# Mutating a minibinder against a bacterial SMC domain protein

The starting design was a 94-residue minibinder modelled against a bacterial SMC domain protein.

Target sequence: MNDSSKNQLSKVMIKGFKSIEKCELELTSLNVFIGCNGSGKSNFINFFQMVRQILAKNFQSYVSKQGGPDALLYFGRKRTRQLQAEISFINSGYCFALEPTHDNRMMFTNESYCNDSDSHCIAKGHFESKVPTGIKTPIDPLIVSEIKK

Starting design: EESMDLTVPDGGQIVRVTVSKLPEPNRVRVTTVVFEDGVEIDRFVEEIRIGDEENGLQYLVDFKSSDAAMRMANFKLGDLDLDVLVMVLPNPNN

Binder strands 5 and 7 paired with the target's L30–C36 strand, while strand 6 lay against target F48, Q49 and the C-terminal region. All structures and outcomes here were computed, not measured. Mutations always name binder residues, and the starting design served as the first running best.

## Step 1: M4W+R71H

M4 in strand 1 had no stable target contact, and R71 in strand 6 touched target E146. Versus the running best, the variant was probably an equally good binder and was not kept. W4 remained uninvolved, and H71 merely switched to target K148.

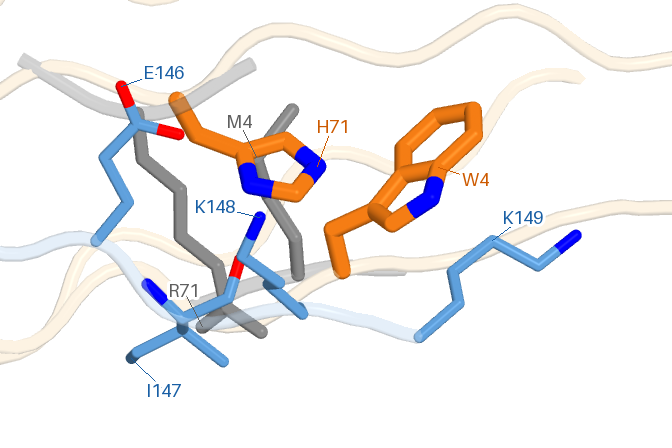
R71H and M4W, with target E146–K149 (old side chains gray, new ones orange, target residues blue). Each close-up shows one of several predicted models, with close polar atoms joined by dashes; the discussion ignores those that don't recur across predictions.

## Step 2: L57H+R71V+V84F+L89P

L57 paired with target V32, R71 touched target E146, and V84 met target I34. Loop residue L89 nestled against target L9, L27 and F89 and bonded to the S29 backbone. Predicted affinity fell, and the variant was dropped. H57 and F84 kept their partners and V71 moved to target K148. P89, lacking an amide hydrogen, lost the backbone bond, a plausible cause that was not tested alone.

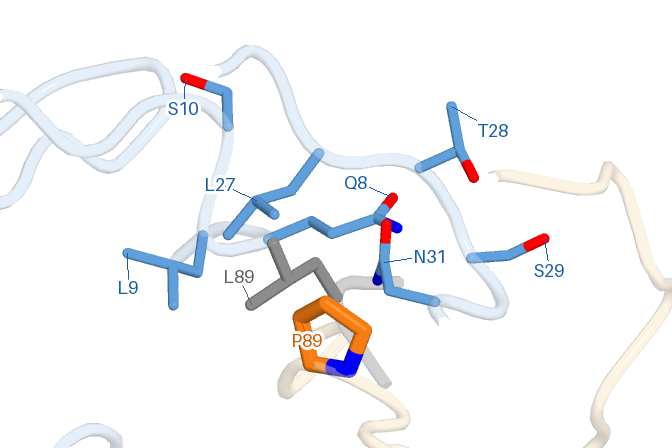
L89P with target L9, L27, T28 and S29.

## Step 3: V34Y+A73V

V34 in strand 3 grazed target L30, and A73 in strand 6 grazed target K148. The variant was modelled as equivalent to the running best and set aside. Both new side chains stayed peripheral, which probably explains this.

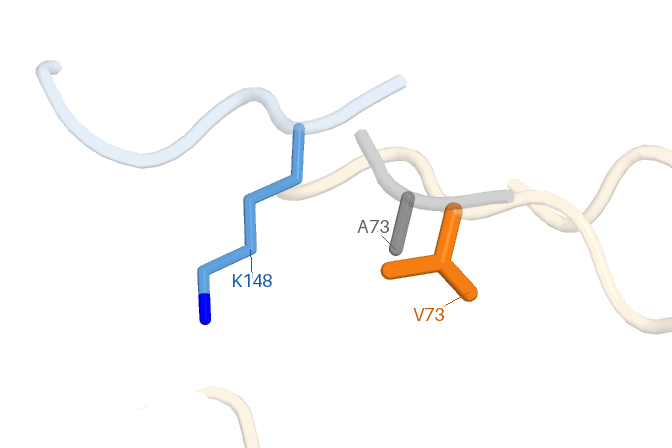
A73V with target K148.

## Step 4: D81A+L89Q

D81 in strand 7 paired with the backbone of target N37, and L89 with that of target S29. The variant probably bound as well as the running best, which was retained. Both pairings survived. Q89 left target L27 and F89 but hydrogen-bonded to the target's L9 and T28 backbones, perhaps an even trade.

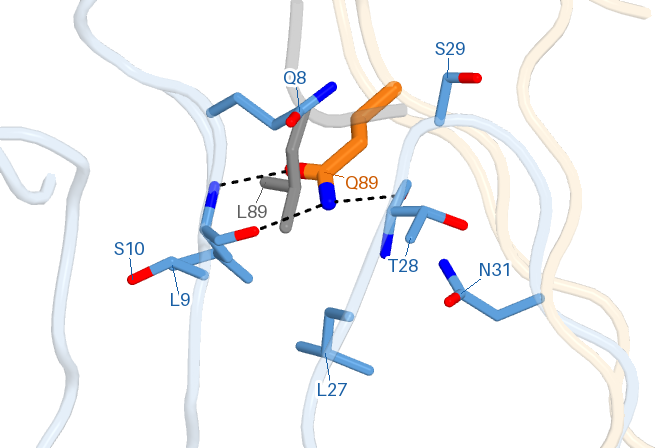
L89Q with target Q8, L9, T28 and S29.

## Step 5: L57N+L89Q

L57 in strand 5 paired with target V32, while L89 lay against target L9, L27 and F89. Predicted affinity stayed level, and neither mutation was kept. Q89 repeated its polar contacts and N57 preserved the pairing, suggesting that position 57 worked mainly through its backbone.

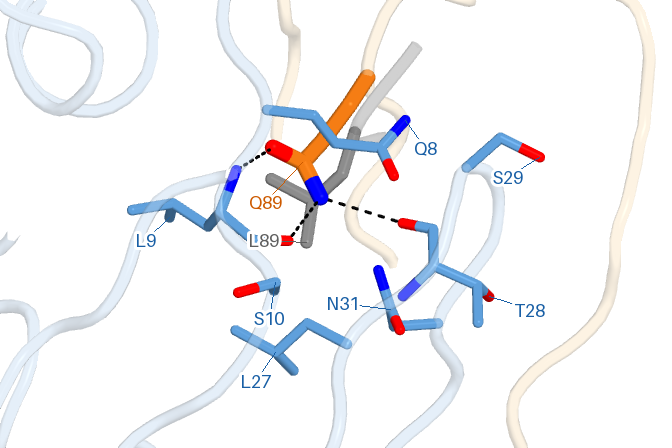
L89Q with target Q8–S10 and L27–S29.

## Step 6: S3K+D83Y

S3 in strand 1 had no lasting contact, while D83 in strand 7 paired with target G35 and touched N37. The variant was computed to be an equivalent binder and was not adopted. Y83 reached target I45 and Q49, but binder L85 lost target I45, possibly cancelling the gain.

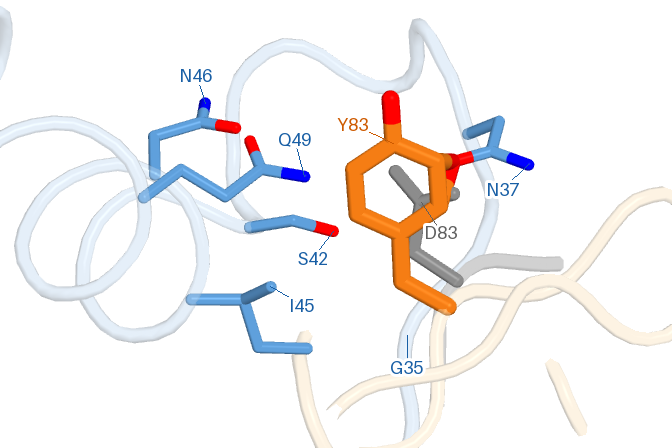
D83Y with target G35, N37, I45 and Q49.

## Step 7: I48M+V61A+L82D+V86I

I48 made no stable contact, V61 met target S29 and L30, L82 covered target I34 and C36, and V86 skimmed target L30 and N31. The variant was probably as good a binder as the running best, which stayed. A61 kept its contacts, M48 and I86 were marginal, and D82 lay against target G35 and C36, so position 82 apparently tolerated a charge.

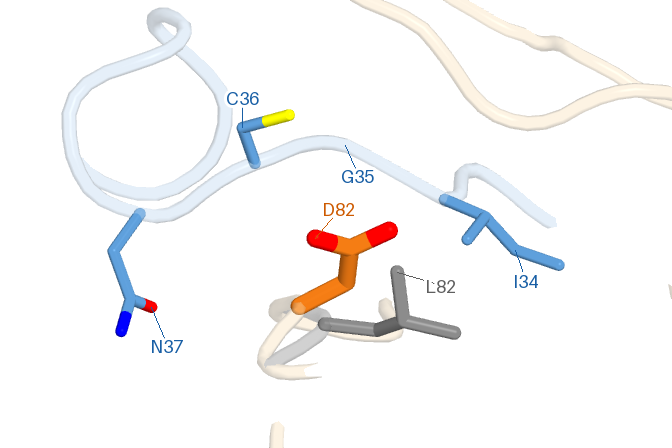
L82D with target I34–N37, the old binder overlaid on the new pose.

## Step 8: Y59E+V61A+L82E+D83E

Loop residues Y59 and V61 bonded along target T28–L30, while L82 and D83 lined target I34–N37. Predicted affinity fell sharply, and the variant was rejected. It could not be placed reliably, so contacts offer no explanation. Added negative charge at both ends of the paired region may have been costly.

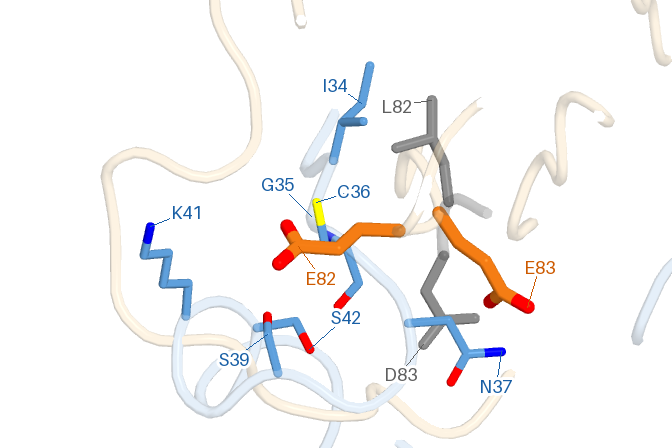
D83E and L82E with target I34–N37 and K41, the variant overlaid on the earlier pose.

## Step 9: M70E+L85H+M87A+N91L

M70, L85 and M87 all touched target F48, and loop residue N91 had no regular partner. The variant behaved computationally as a compromised binder and was discarded. The pose shifted, E70 formed a salt bridge with target R52, and L91 met target Q8. None of the replacements reached target F48, so lost hydrophobic packing was the likely cost.

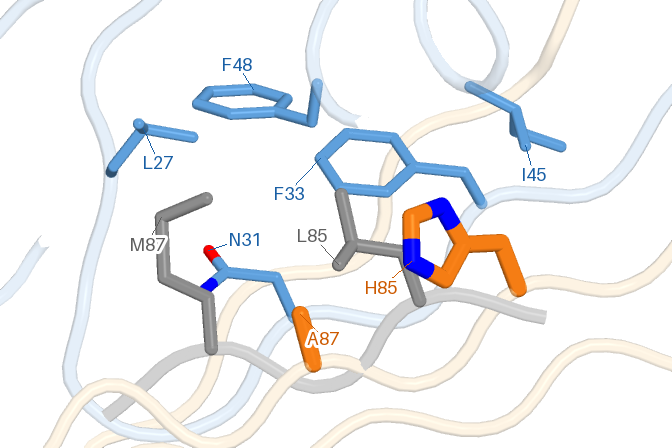
L85H and M87A with target N31, F33, I45 and F48.

## Step 10: Q58G+R71Y

Loop residue Q58 hydrogen-bonded to target E26 and N31, and R71 rested on target E146. The variant probably matched the running best and was not kept. Y71 held the same contact, while G58 lost the hydrogen bonds, which therefore seemed dispensable.

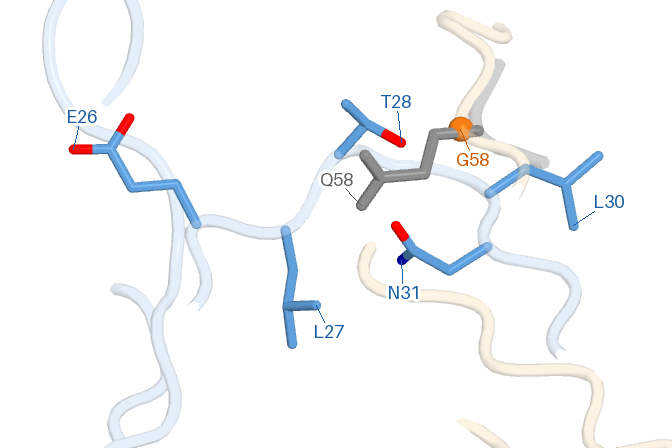
Q58G with target E26, T28 and N31.

## Step 11: L60Y+A68I

Loop residue L60 touched target T28, and A68 in strand 6 touched target P141. Expected affinity stayed level, leaving the running best unchanged. In a shifted pose, Y60 added target K6 and I68 moved to target L142. Gains along the target's tail may have offset losses at its F48 and Q49.

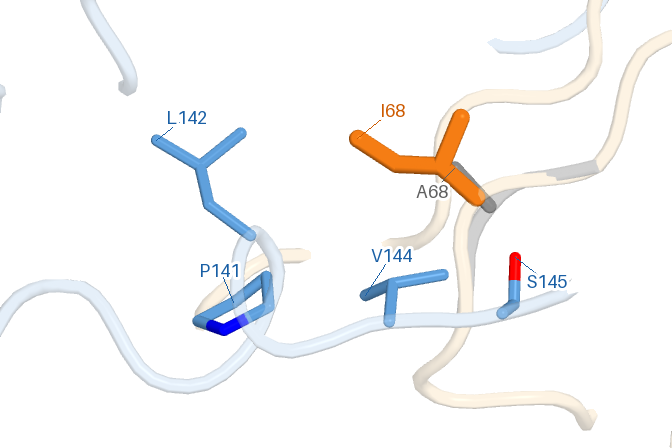
A68I with target P141, L142 and V144, the old binder overlaid on the new pose.

## Step 12: V19I+Q58N

V19 in strand 2 brushed target I34, and Q58 engaged target E26, T28 and N31. The variant was modelled as an equivalent binder and set aside. I19 packed more fully against target I34 and N58 reproduced glutamine's contacts, consistent with two conservative mutations.

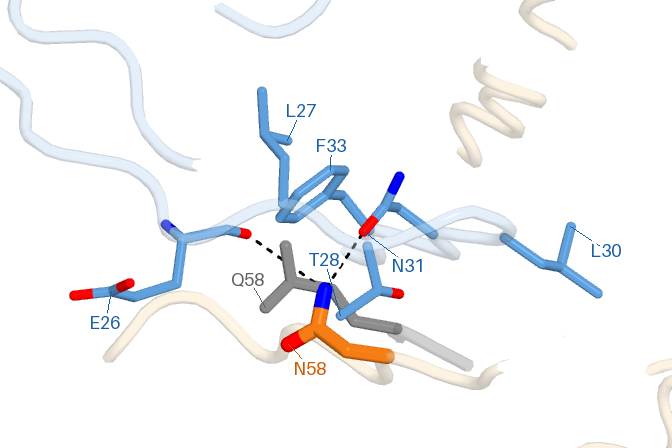
Q58N with target E26, T28 and N31.

## Step 13: N55H+L60P

N55 in strand 5 lay loosely beside target V32–I34 and K41, and L60 touched target T28. The variant was probably the stronger binder and became the running best. H55 formed a backbone hydrogen bond with target I34, and binder D52 and E54 gained contacts with target S39, K41 and S42. P60 only grazed target S29. Longer strand pairing or a stiffer loop could account for the gain.

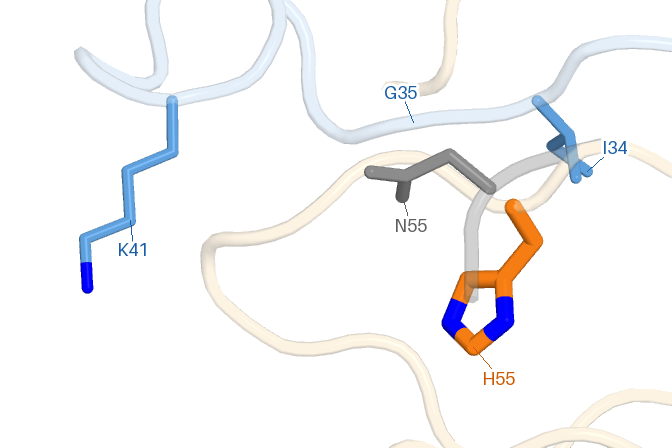
N55H with target I34, G35 and K41.

## Step 14: D52M+E54K

Loop residue D52 contacted target S39 and K41, while E54 hydrogen-bonded to the backbone of target N43–I45. Predicted affinity fell, and both mutations were dropped. M52 disengaged and K54 only brushed target K41. Glutamate had probably capped the start of the target helix, whose exposed amides suit a carboxylate but not lysine, though the mutations were not separated.

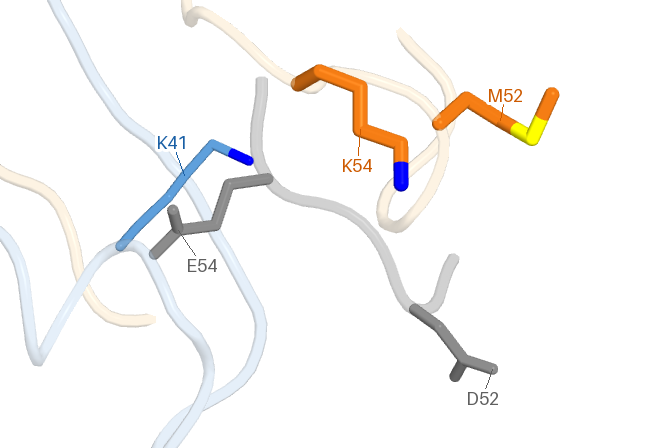
E54K and D52M with target K41, the old binder overlaid on the new pose.

## Step 15: I48L+Y59P+D67F+M72R

I48 and D67 lacked stable contacts, Y59 bonded along target T28–L30, and M72 lay on target F48, Q49 and R52. The variant was modelled as an improved binder, and all four mutations were carried forward. R72 touched target I45 and hydrogen-bonded to N46, and strand 6 gained bonds to target P141 and K149. L48 and F67 made only glancing contact, while P59 kept its packing on target L30 but lost its hydrogen bonds. Better anchoring of strand 6 may have outweighed that loss.

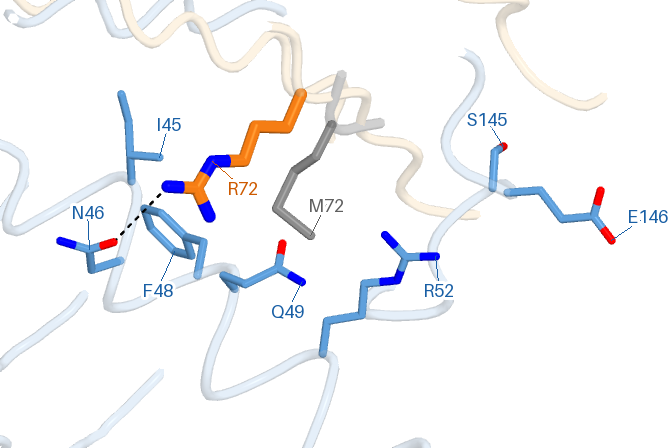
M72R with target I45, N46, F48, Q49 and R52.

## Step 16: F63S+L85W

Loop residue F63 covered target S29 and L30, and L85 sat among target F33, I45 and F48. The variant was probably a much weaker binder than the running best and was rejected. S63 lost target L30, while W85 kept leucine's partners. Lost packing, crowding by tryptophan, or both could be responsible.

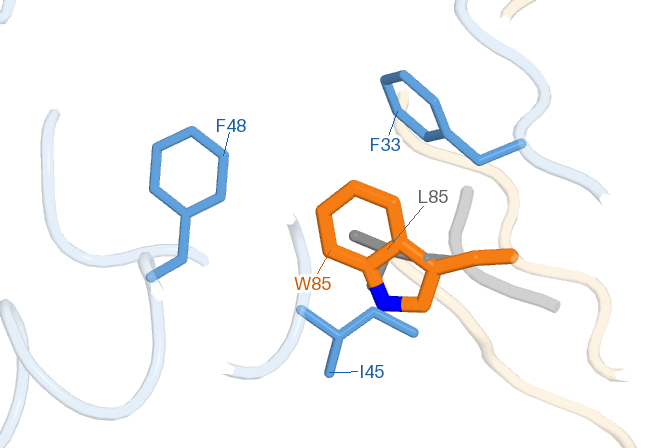
L85W with target F33, I45 and F48.

## Step 17: G56L+M87Q

G56 in strand 5 scarcely reached target V32 and F33, while M87 touched target L27, N31 and F48. Predicted affinity rose, and both mutations were kept. L56 packed against target L25, N31 and F33, plausibly filling space that glycine had left. Q87 kept its backbone pairing and exchanged packing for a side-chain hydrogen bond to target N31. Either mutation may have helped.

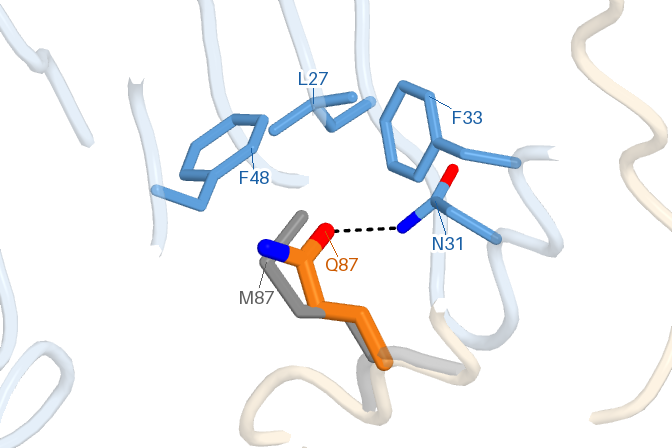
M87Q with target L27, N31, F33 and F48.

## I48L+N55H+G56L+Y59P+L60P+D67F+M72R+M87Q

The overall best design combined steps 13, 15 and 17 and was predicted to bind far better than the start, with a confidently modelled interface.

Final design: EESMDLTVPDGGQIVRVTVSKLPEPNRVRVTTVVFEDGVEIDRFVEELRIGDEEHLLQPPVDFKSSFAAMRRANFKLGDLDLDVLVQVLPNPNN

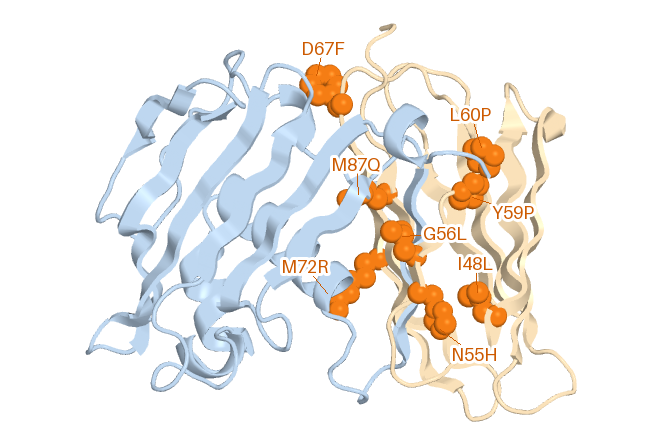
The final complex, with the target pale blue, the binder pale orange and mutated side chains as orange spheres.

## What this target wants from a binder

The predictions favored backbone pairing along both edges of the target strand, through binder positions 55 and 57 and alternating positions from 81 to 89. Hydrophobic side chains supported it: L56 against target L25 and F33, F63 on target L30, and M70 and L85 around target F48. The favored polar residues were E54 at the start of the target helix, R72 beside target N46 and Q87 beside target N31. Binder positions 57, 58 and 71 tolerated other side chains.

The predictions disfavored variants that put proline at 89, reversed the charge at 54, stripped the packing around target F48, combined a small residue at 63 with a bulky one at 85, or placed several glutamates along the paired region. Because mutations always came in groups, these preferences at single positions remain inferences.